Designing a minibinder against cytochrome C

The target is cytochrome C from Alphaproteobacteria: MKRPAMILLATAFCTPVSADDLVSRGRDIAELNCSPCHAVSATDTSKHPEAPPMRDLAKRYPLDALEEAFVEGIYSGHPDMPEFKATSEQVEALLAYLDTIQTP

The starting minibinder, our first parent: SKREEVRAAFRLGQKLYERMMEQMRRTGSRNPDLDGLDLTEEDREALRRFEELRKRYSPEEIIRLAMEDPDVKDPIAIYYMLAAVIRKLKRRQ

Predicted starting complex, target first:
Amino acid sequence: MKRPAMILLATAFCTPVSADDLVSRGRDIAELNCSPCHAVSATDTSKHPEAPPMRDLAKRYPLDALEEAFVEGIYSGHPDMPEFKATSEQVEALLAYLDTIQTP
Amino acid sequence: SKREEVRAAFRLGQKLYERMMEQMRRTGSRNPDLDGLDLTEEDREALRRFEELRKRYSPEEIIRLAMEDPDVKDPIAIYYMLAAVIRKLKRRQ
């Protein structure tokens, strides 16, 4: 392994690895918590006809607004959507993933 | 009354929400640029009203009442967007 002077360990490269790990963790969260009803990838179809694909959320919400909603426990007004409340770390991961799949 | 407070706050807040979404659409940004938006006094009044509502009432109560007003198009999105803006502005202080 090269020993760059700026890195005591491979941890000096944490930022790219952390970003990839964060997105992967976010995908897992979306698949576990949202995919029973929502489309959670770039190309799939929602299983519930009234559940918008997660790739379309930025058309209604700034990402900052989604952060607020998920940390608070989003109130959707829809009877079939349970309250989803997550830790700040889980929300950060989920938003990192959602950002990668948004459409224009 | 609570109902009238919510109606007034959301009608003002909707104007700010629409300006933010238009800005984001034009720029391709995921979040509004608050400095570039040049907040007006009307915008700041909307934020003040939202902050006061949130001190006194739950998100469910506020959103449920806002949904009764047919002129407010997306009460859930407006609520959470304005909540995020208030938090962001407080962090700058």
């Amino acid at each position: 392994m090269k020993r760059p002077a700026m890195i005591l360990l491979a941890t000096a490269f944490c930022t790219p690895v952390s970003a990839d790990d964060l997105v992967s963790r976010g995908r897992d969260i979306a698949e576990l918590n949202c995919s029973p009803c929502h489309a959670v990838s770039a190309t799939d179809t929602s299983k519930h006809p009234e559940a918008p694909p997660m790739r379309d959320l930025a058309k209604r919400y700034p990402l900052d607004a989604l952060e607020e909603a998920f940390v608070e426990g989003i109130y959707s007004g829809h009877p079939d959507m349970p309250e989803f409340k997550a830790t700040s770390e889980q929300v950060e991961a989920l938003l990192a993933y959602l950002d990668t799949i948004q459409t224009p | 009354s609570k109902r009238e407070e919510v109606r007034a706050a959301f009608r003002l807040g909707q104007k700010l929400y629409e300006r933010m979404m238009e800005q984001m659409r034009r720029t391709g940004s995921r979040n509004p640029d608050l400095d570039g938006l040049d907040l007006t006094e009307e915008d700041r009044e909307a934020l003040r009203r939202f902050e006061e509502l949130r001190k006194r009432y739950s998100p469910e109560e506020i959103i449920r009442l806002a949904m009764e007003d047919p002129d407010v198009k997306d009460p859930i999105a407006i609520y959470y967007m304005l909540a995020a803006v208030i938090r962001k502005l407080k962090r700058r202080q």

Every structure and outcome here comes from comparing computed models, and none is measured.

Q: We change binder I to L at position 63 and A to T at position 77. I63, in helix 3, rests on target Y75, and A77, in helix 4, on target Y61. Would we predict better or worse binding?

A: Worse, so the parent stays. The candidate has no reliable placement on the target, leaving us unable to blame either mutation.

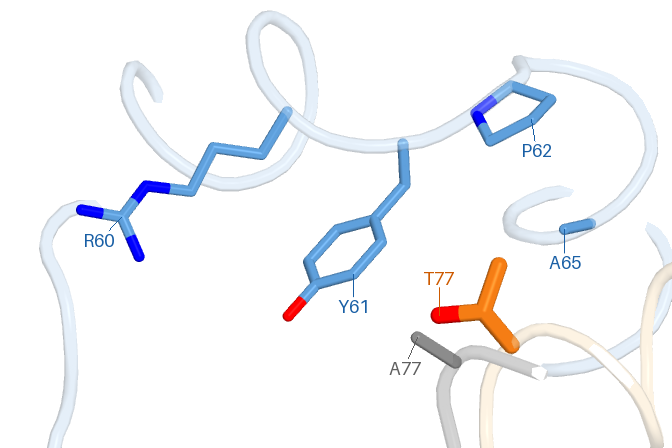
A to T at binder position 77, old side chain gray and new orange, with target R60, Y61, P62 and A65 in blue. Throughout, dashed lines are the polar contacts of just the one model drawn; the text follows the consensus of the predictions, so the two can differ.

Q: Binder loop residue N31 hydrogen bonds to the backbone of target L63 and D64 and leans on D64. How does N to E at position 31 affect the modelled bound state?

A: It is destabilised, and no dependable pose emerges. Glutamate is longer and lacks the amide's hydrogen bond donor, so it probably fits this backbone poorly, and target D64 may repel it.

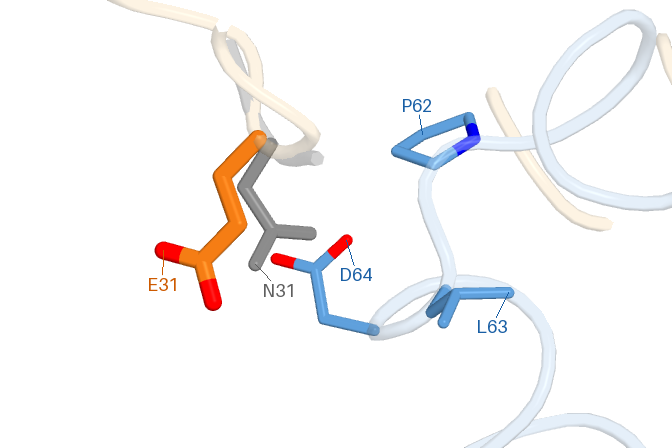
N to E at binder position 31, with target P62, L63 and D64.

Q: Binder A77 touches target Y61, while binder Y80 covers target A65, E68, A69 and I74 and hydrogen bonds to the Y75 backbone. Do A to E at position 77 and Y to V at position 80 improve predicted binding?

A: No, they are roughly neutral, and we keep the parent. E77 touches target R60 and Y61, forming a salt bridge with R60, and V80 meets target Y61, A65 and A69. Helix 4 gains further contacts, while helix 3 loses its packing on target Y75. Gains and losses may cancel.

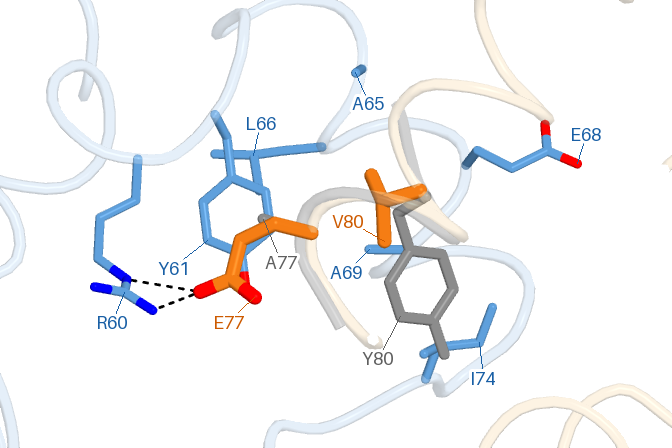
A to E at binder position 77 and Y to V at 80, with target R60, Y61, A65 and A69.

Q: Binder E60, in helix 3, lies against target Y75. Should we expect E to L at position 60 to gain binding?

A: No, it is predicted to lose binding. Leucine seems a reasonable partner for an aromatic ring, but the pose is too uncertain to explain the loss.

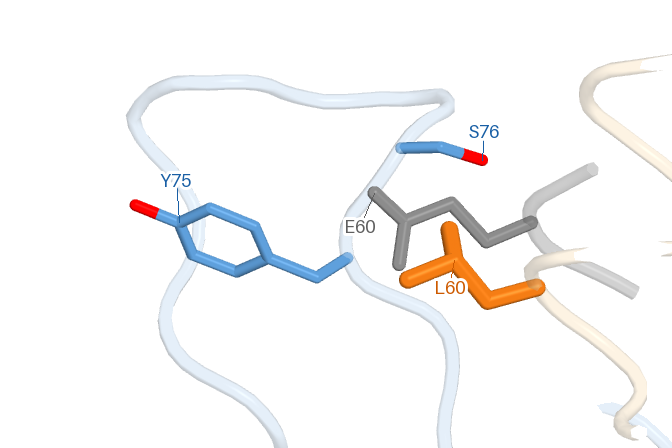
E to L at binder position 60, with target Y75 and S76.

Q: Binder I63 also touches target Y75. Would I to F at position 63 be expected to bind better or worse than the parent?

A: About the same, so the parent stays. F63 still meets target Y75, while binder R54 loses its salt bridge to target E68. The larger ring apparently fits without adding much.

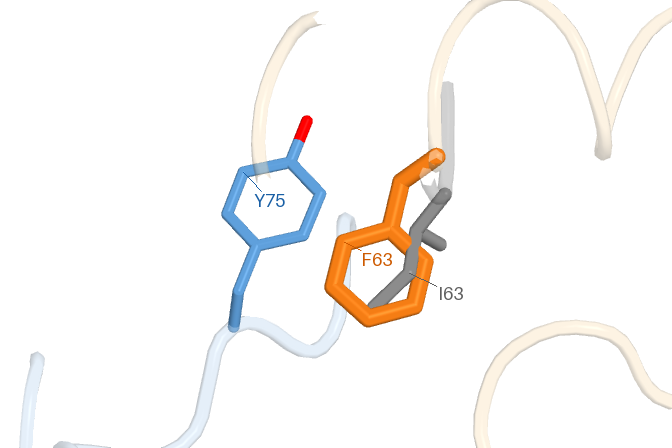
I to F at binder position 63, with target Y75.

Q: In helix 4, binder Y80 spans target A65, E68, A69 and I74, and binder A83 touches target E68. What do Y to M at position 80 and A to N at position 83 do to the modelled complex?

A: They destabilise it. The binder shifts, with M80 against target Y61, L66 and A69 and N83 making no lasting contact. Binder R30 and N31 lose their hydrogen bonds to target L63, which probably outweighs new packing elsewhere.

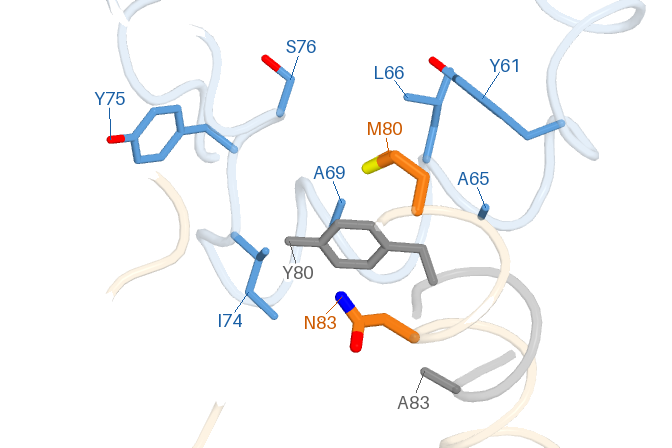
Y to M at binder position 80 and A to N at 83, with target Y61, L66 and A69.

Q: Binder Y17, in helix 1, hydrogen bonds to the backbone of target R60, and binder A77 sits on target Y61. Do Y to D at position 17 and A to Y at position 77 improve predicted binding?

A: No, they make it far worse, with no trustworthy pose. Aspartate may be too short to reach that backbone, and tyrosine may crowd target Y61, but we cannot separate the two.

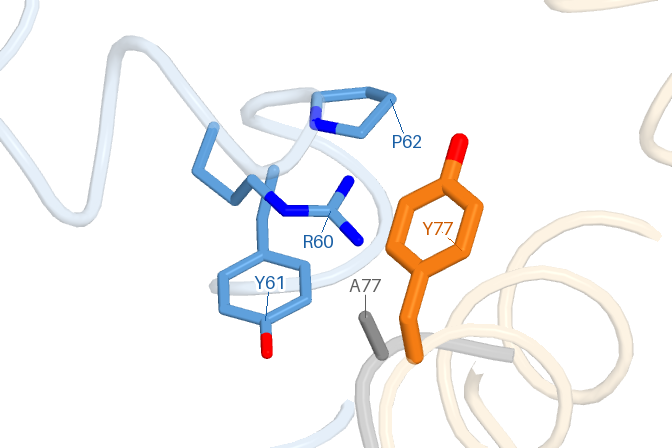
A to Y at binder position 77, with target R60, Y61 and P62.

Q: Binder M21, in helix 1, lies across target R60 and P62, while binder N31 holds the backbone of target L63 and D64. Should M to L at position 21 with N to Q at position 31 count as a predicted gain?

A: No, it is a large loss, and the binder's placement becomes uncertain. Glutamine, like glutamate, may overshoot a site suited to asparagine, though branched leucine could also be responsible.

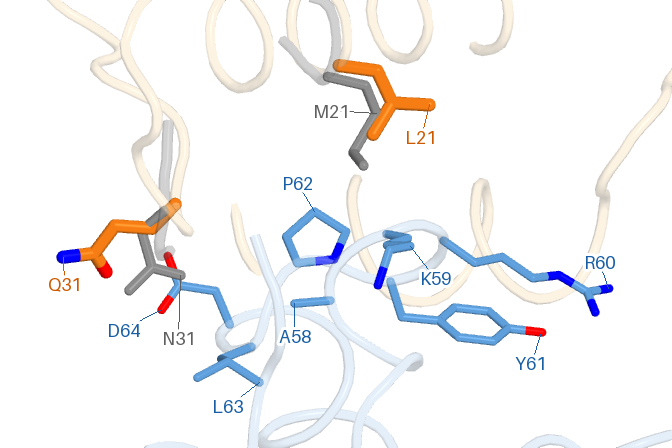
M to L at binder position 21 and N to Q at 31, with target R60, P62, L63 and D64.

Q: Binder M24, in helix 1, touches target P62, and binder Y80 covers the patch around target A65 and A69. Would M to I at position 24 with Y to R at position 80 bind better or worse in the model?

A: Far worse, and no convincing pose remains. A charge may sit badly over those alanines, even with target E68 nearby, or isoleucine may lack methionine's reach.

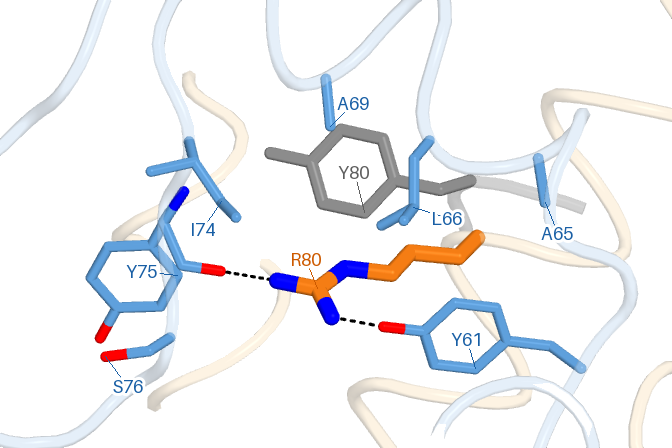
Y to R at binder position 80, with target Y61, A65, A69 and I74.

Q: Binder E60 meets target Y75, and binder A83 meets target E68. How do E to R at position 60 and A to G at position 83 affect the computed bound state?

A: It is destabilised. The arginine keeps the contact with target Y75, but G83 only grazes target E68. Glycine may cost both packing and helix stability, though its effect is not isolated.

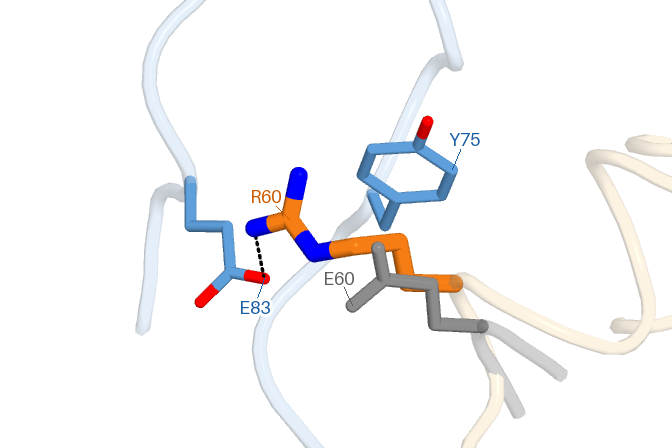
E to R at binder position 60, with target Y75 and E83.

Q: Binder Y80 sits on the target's A65 and A69 patch, and binder K88, further along helix 4, forms a salt bridge with target D64. Do Y to T at position 80 and K to N at position 88 improve predicted binding?

A: No, they weaken it, leaving the pose unresolved. Giving up a broad ring and a charge pair together plausibly loosens helix 4's hold.

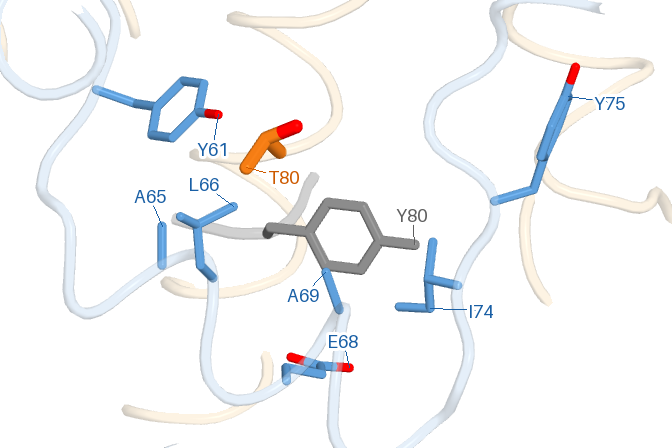
Y to T at binder position 80, with target A65, E68, A69 and I74.

Q: Binder A77 touches only target Y61. Should we expect A to P at position 77 to gain binding?

A: Yes, it is predicted to gain, and this candidate becomes the parent. P77 touches both target R60 and Y61, although binder M81 eases off target P62. Proline is often tolerated in a helix's first turn, where here it probably adds a compact, rigid packing surface.

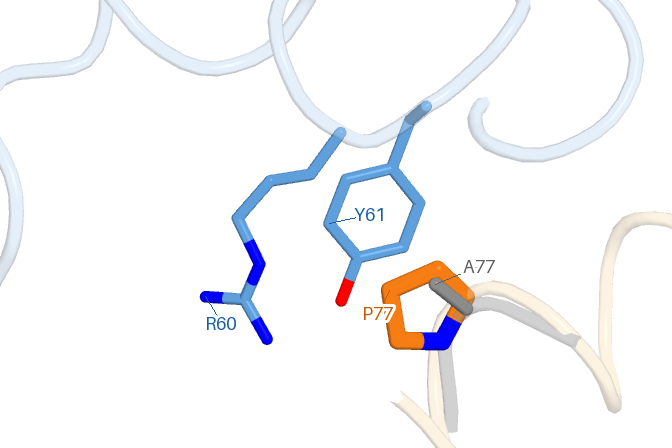
A to P at binder position 77, with target R60 and Y61.

Q: Binder loop residues G36 and L39 make no persistent target contact. Would G to A at position 36 with L to F at position 39 make predicted binding better or worse?

A: Neither, and the parent stays. Binder M81 regains target P62, but both new residues remain off the interface, which probably explains the tie.

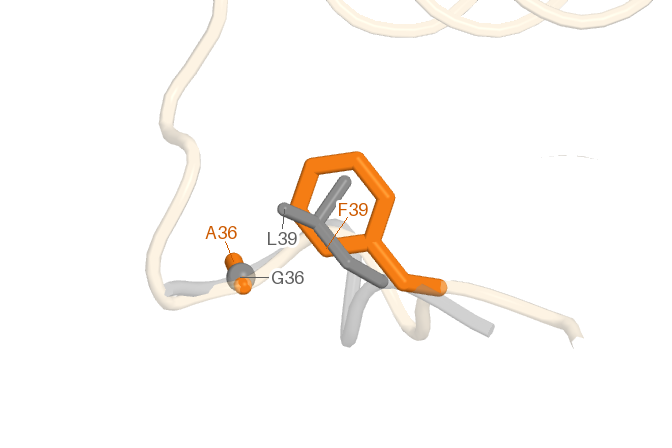
G to A at binder position 36 and L to F at 39, with no target residue close enough to draw.

Q: Binder M24 rests on target P62, and binder I76, early in helix 4, on target S76. What do M to F at position 24 and I to L at position 76 do to the modelled complex?

A: They destabilise it. L76 retains target S76, but F24 leaves target P62 and merely brushes A58. Binder R30 and N31 lose hydrogen bonds to the backbone of target D99 and L63, respectively, suggesting that the rigid ring may disturb the neighbouring loop.

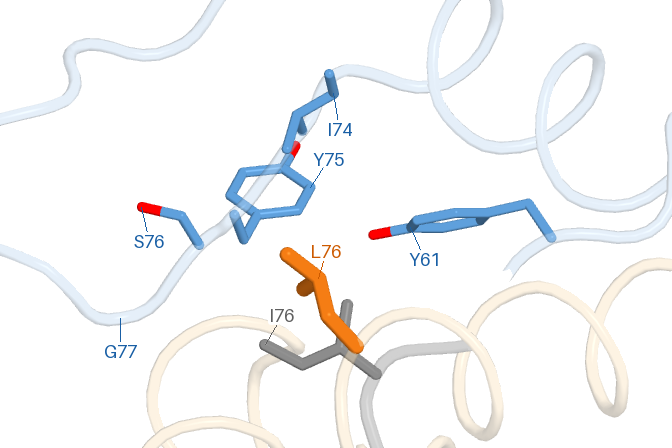
I to L at binder position 76, with target Y75, S76 and G77.

Q: In helix 3, binder P59 has no regular target partner, and binder E60 touches target Y75. Do P to K at position 59 and E to K at position 60 improve predicted binding?

A: Yes, and both join P77 in the new parent. Binder K59 forms a salt bridge with target E83 and a hydrogen bond to the G73 backbone, and both lysines touch target Y75. The new contacts point to position 59, but the mutations are only tested together.

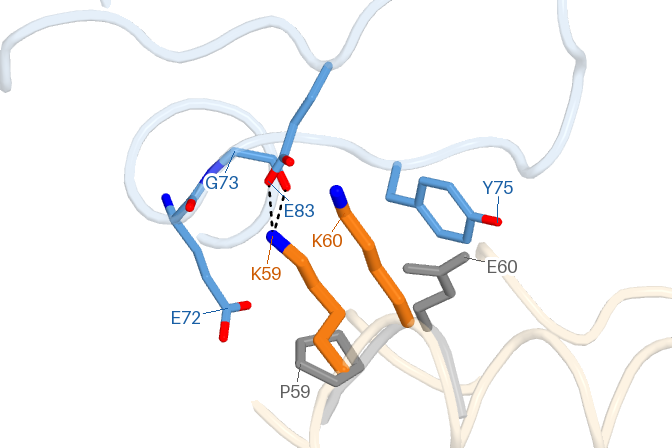
P to K at binder position 59 and E to K at 60, with target E72, G73, Y75 and E83.

Q: Binder M24 sits on target P62, while binder M81, in helix 4, just skims target P62 and A65. Should M to R at position 24 with M to Q at position 81 count as a predicted gain?

A: No, it is a large loss. R24 keeps target P62 and hydrogen bonds to the A58 backbone, and Q81 presses on target P62 and A65. Yet binder N31 loses its bond to target L63 and its packing on D64. Those loop contacts may matter more than the additions.

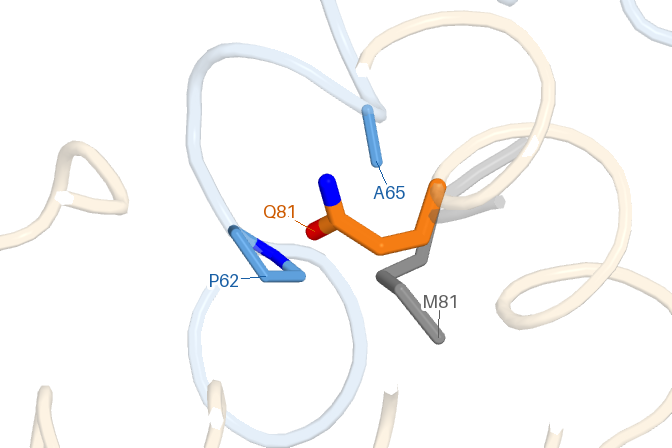
M to Q at binder position 81, with target P62 and A65.

Q: Besides its packing, binder Y80 now hydrogen bonds to the backbone of target G73 and Y75. Would Y to F at position 80 be expected to bind better or worse?

A: About the same, so tyrosine stays. F80 loses both bonds but covers target A65, E68, A69, E72 and I74. The ring therefore seems to matter more than the hydroxyl.

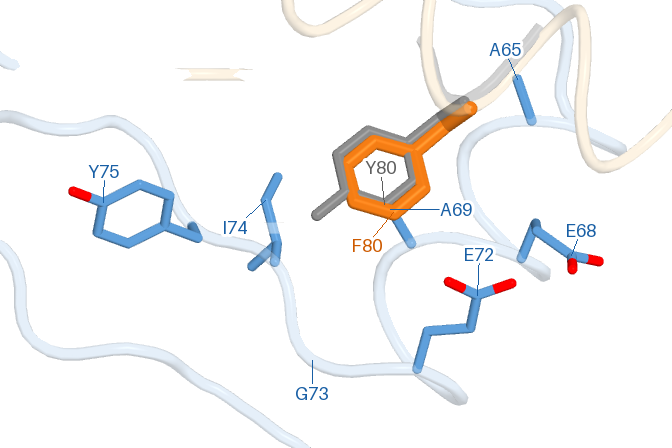
Y to F at binder position 80, with target A65, E68, A69, E72 and I74.

Q: Binder K60 touches target Y75, and binder I76 touches target S76. How do K to V at position 60 and I to F at position 76 affect the computed bound state?

A: Its stability is essentially unaltered, and we keep the parent. V60 retains target Y75, and F76 spreads over target Y75, S76 and G77. Binder Y80 loses its bond to target G73, perhaps offsetting the added packing.

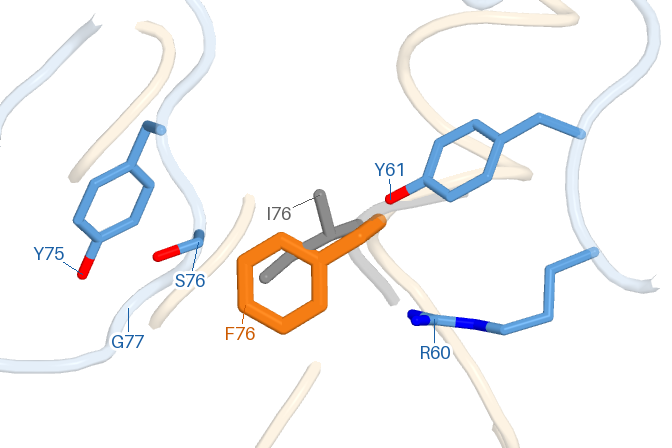
I to F at binder position 76, with target Y75, S76 and G77.

Q: Binder Y80 covers target A65, E68, A69 and I74 and bonds to the G73 and Y75 backbone, while binder M81 hardly reaches target P62 and A65. Do Y to W at position 80 and M to T at position 81 improve predicted binding?

A: Yes, and both are kept. W80 lies across target A65, E68, A69, E72 and G73, and T81 settles against target P62, though binder Y17 loses its packing on target R60. A broader ring with a smaller neighbour may fit this surface better, but neither earns the credit alone.

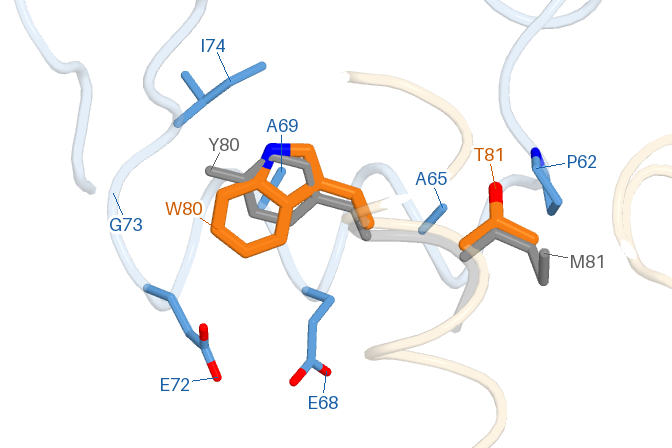
Y to W at binder position 80 and M to T at 81, with target P62, A65, E68, A69, E72 and G73.

This candidate is the overall best. It carries K59, K60, P77, W80 and T81, has a confidently modelled interface, and is predicted to bind far better than the start.

Its sequence: SKREEVRAAFRLGQKLYERMMEQMRRTGSRNPDLDGLDLTEEDREALRRFEELRKRYSKKEIIRLAMEDPDVKDPIPIYWTLAAVIRKLKRRQ

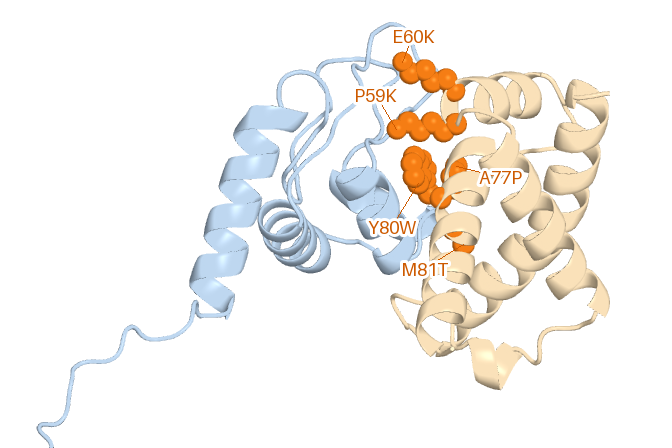
The whole final complex, with the target pale blue, the binder pale orange and side chains that differ from the start as orange spheres.

So what does this target want? The predictions favor a broad aromatic ring at binder position 80, over target A65, E68 and A69, ideally tryptophan paired with threonine at 81. They favor proline at 77 against target R60 and Y61, and keeping the flexible methionines at 21 and 24 around target P62. Binder Y17, R30 and N31 supply hydrogen bonds to the target's backbone.

Around this core, the favored design matches charges: binder R30, R54, K59, R87 and K88 pair with target D99, E72, E83, E68 and D64, respectively, and binder D74 with target R60. Binder positions 60, 63 and 76 pack on target Y75 and S76 and accept some substitutions, with no simple rule. The predictions disfavor lengthening binder N31 and, on the weaker evidence of paired mutations, replacing Y17, M21, M24, A83 or K88, or giving up the ring at 80. Above all, they discourage buying new contacts at the expense of the binder's R30 and N31 loop.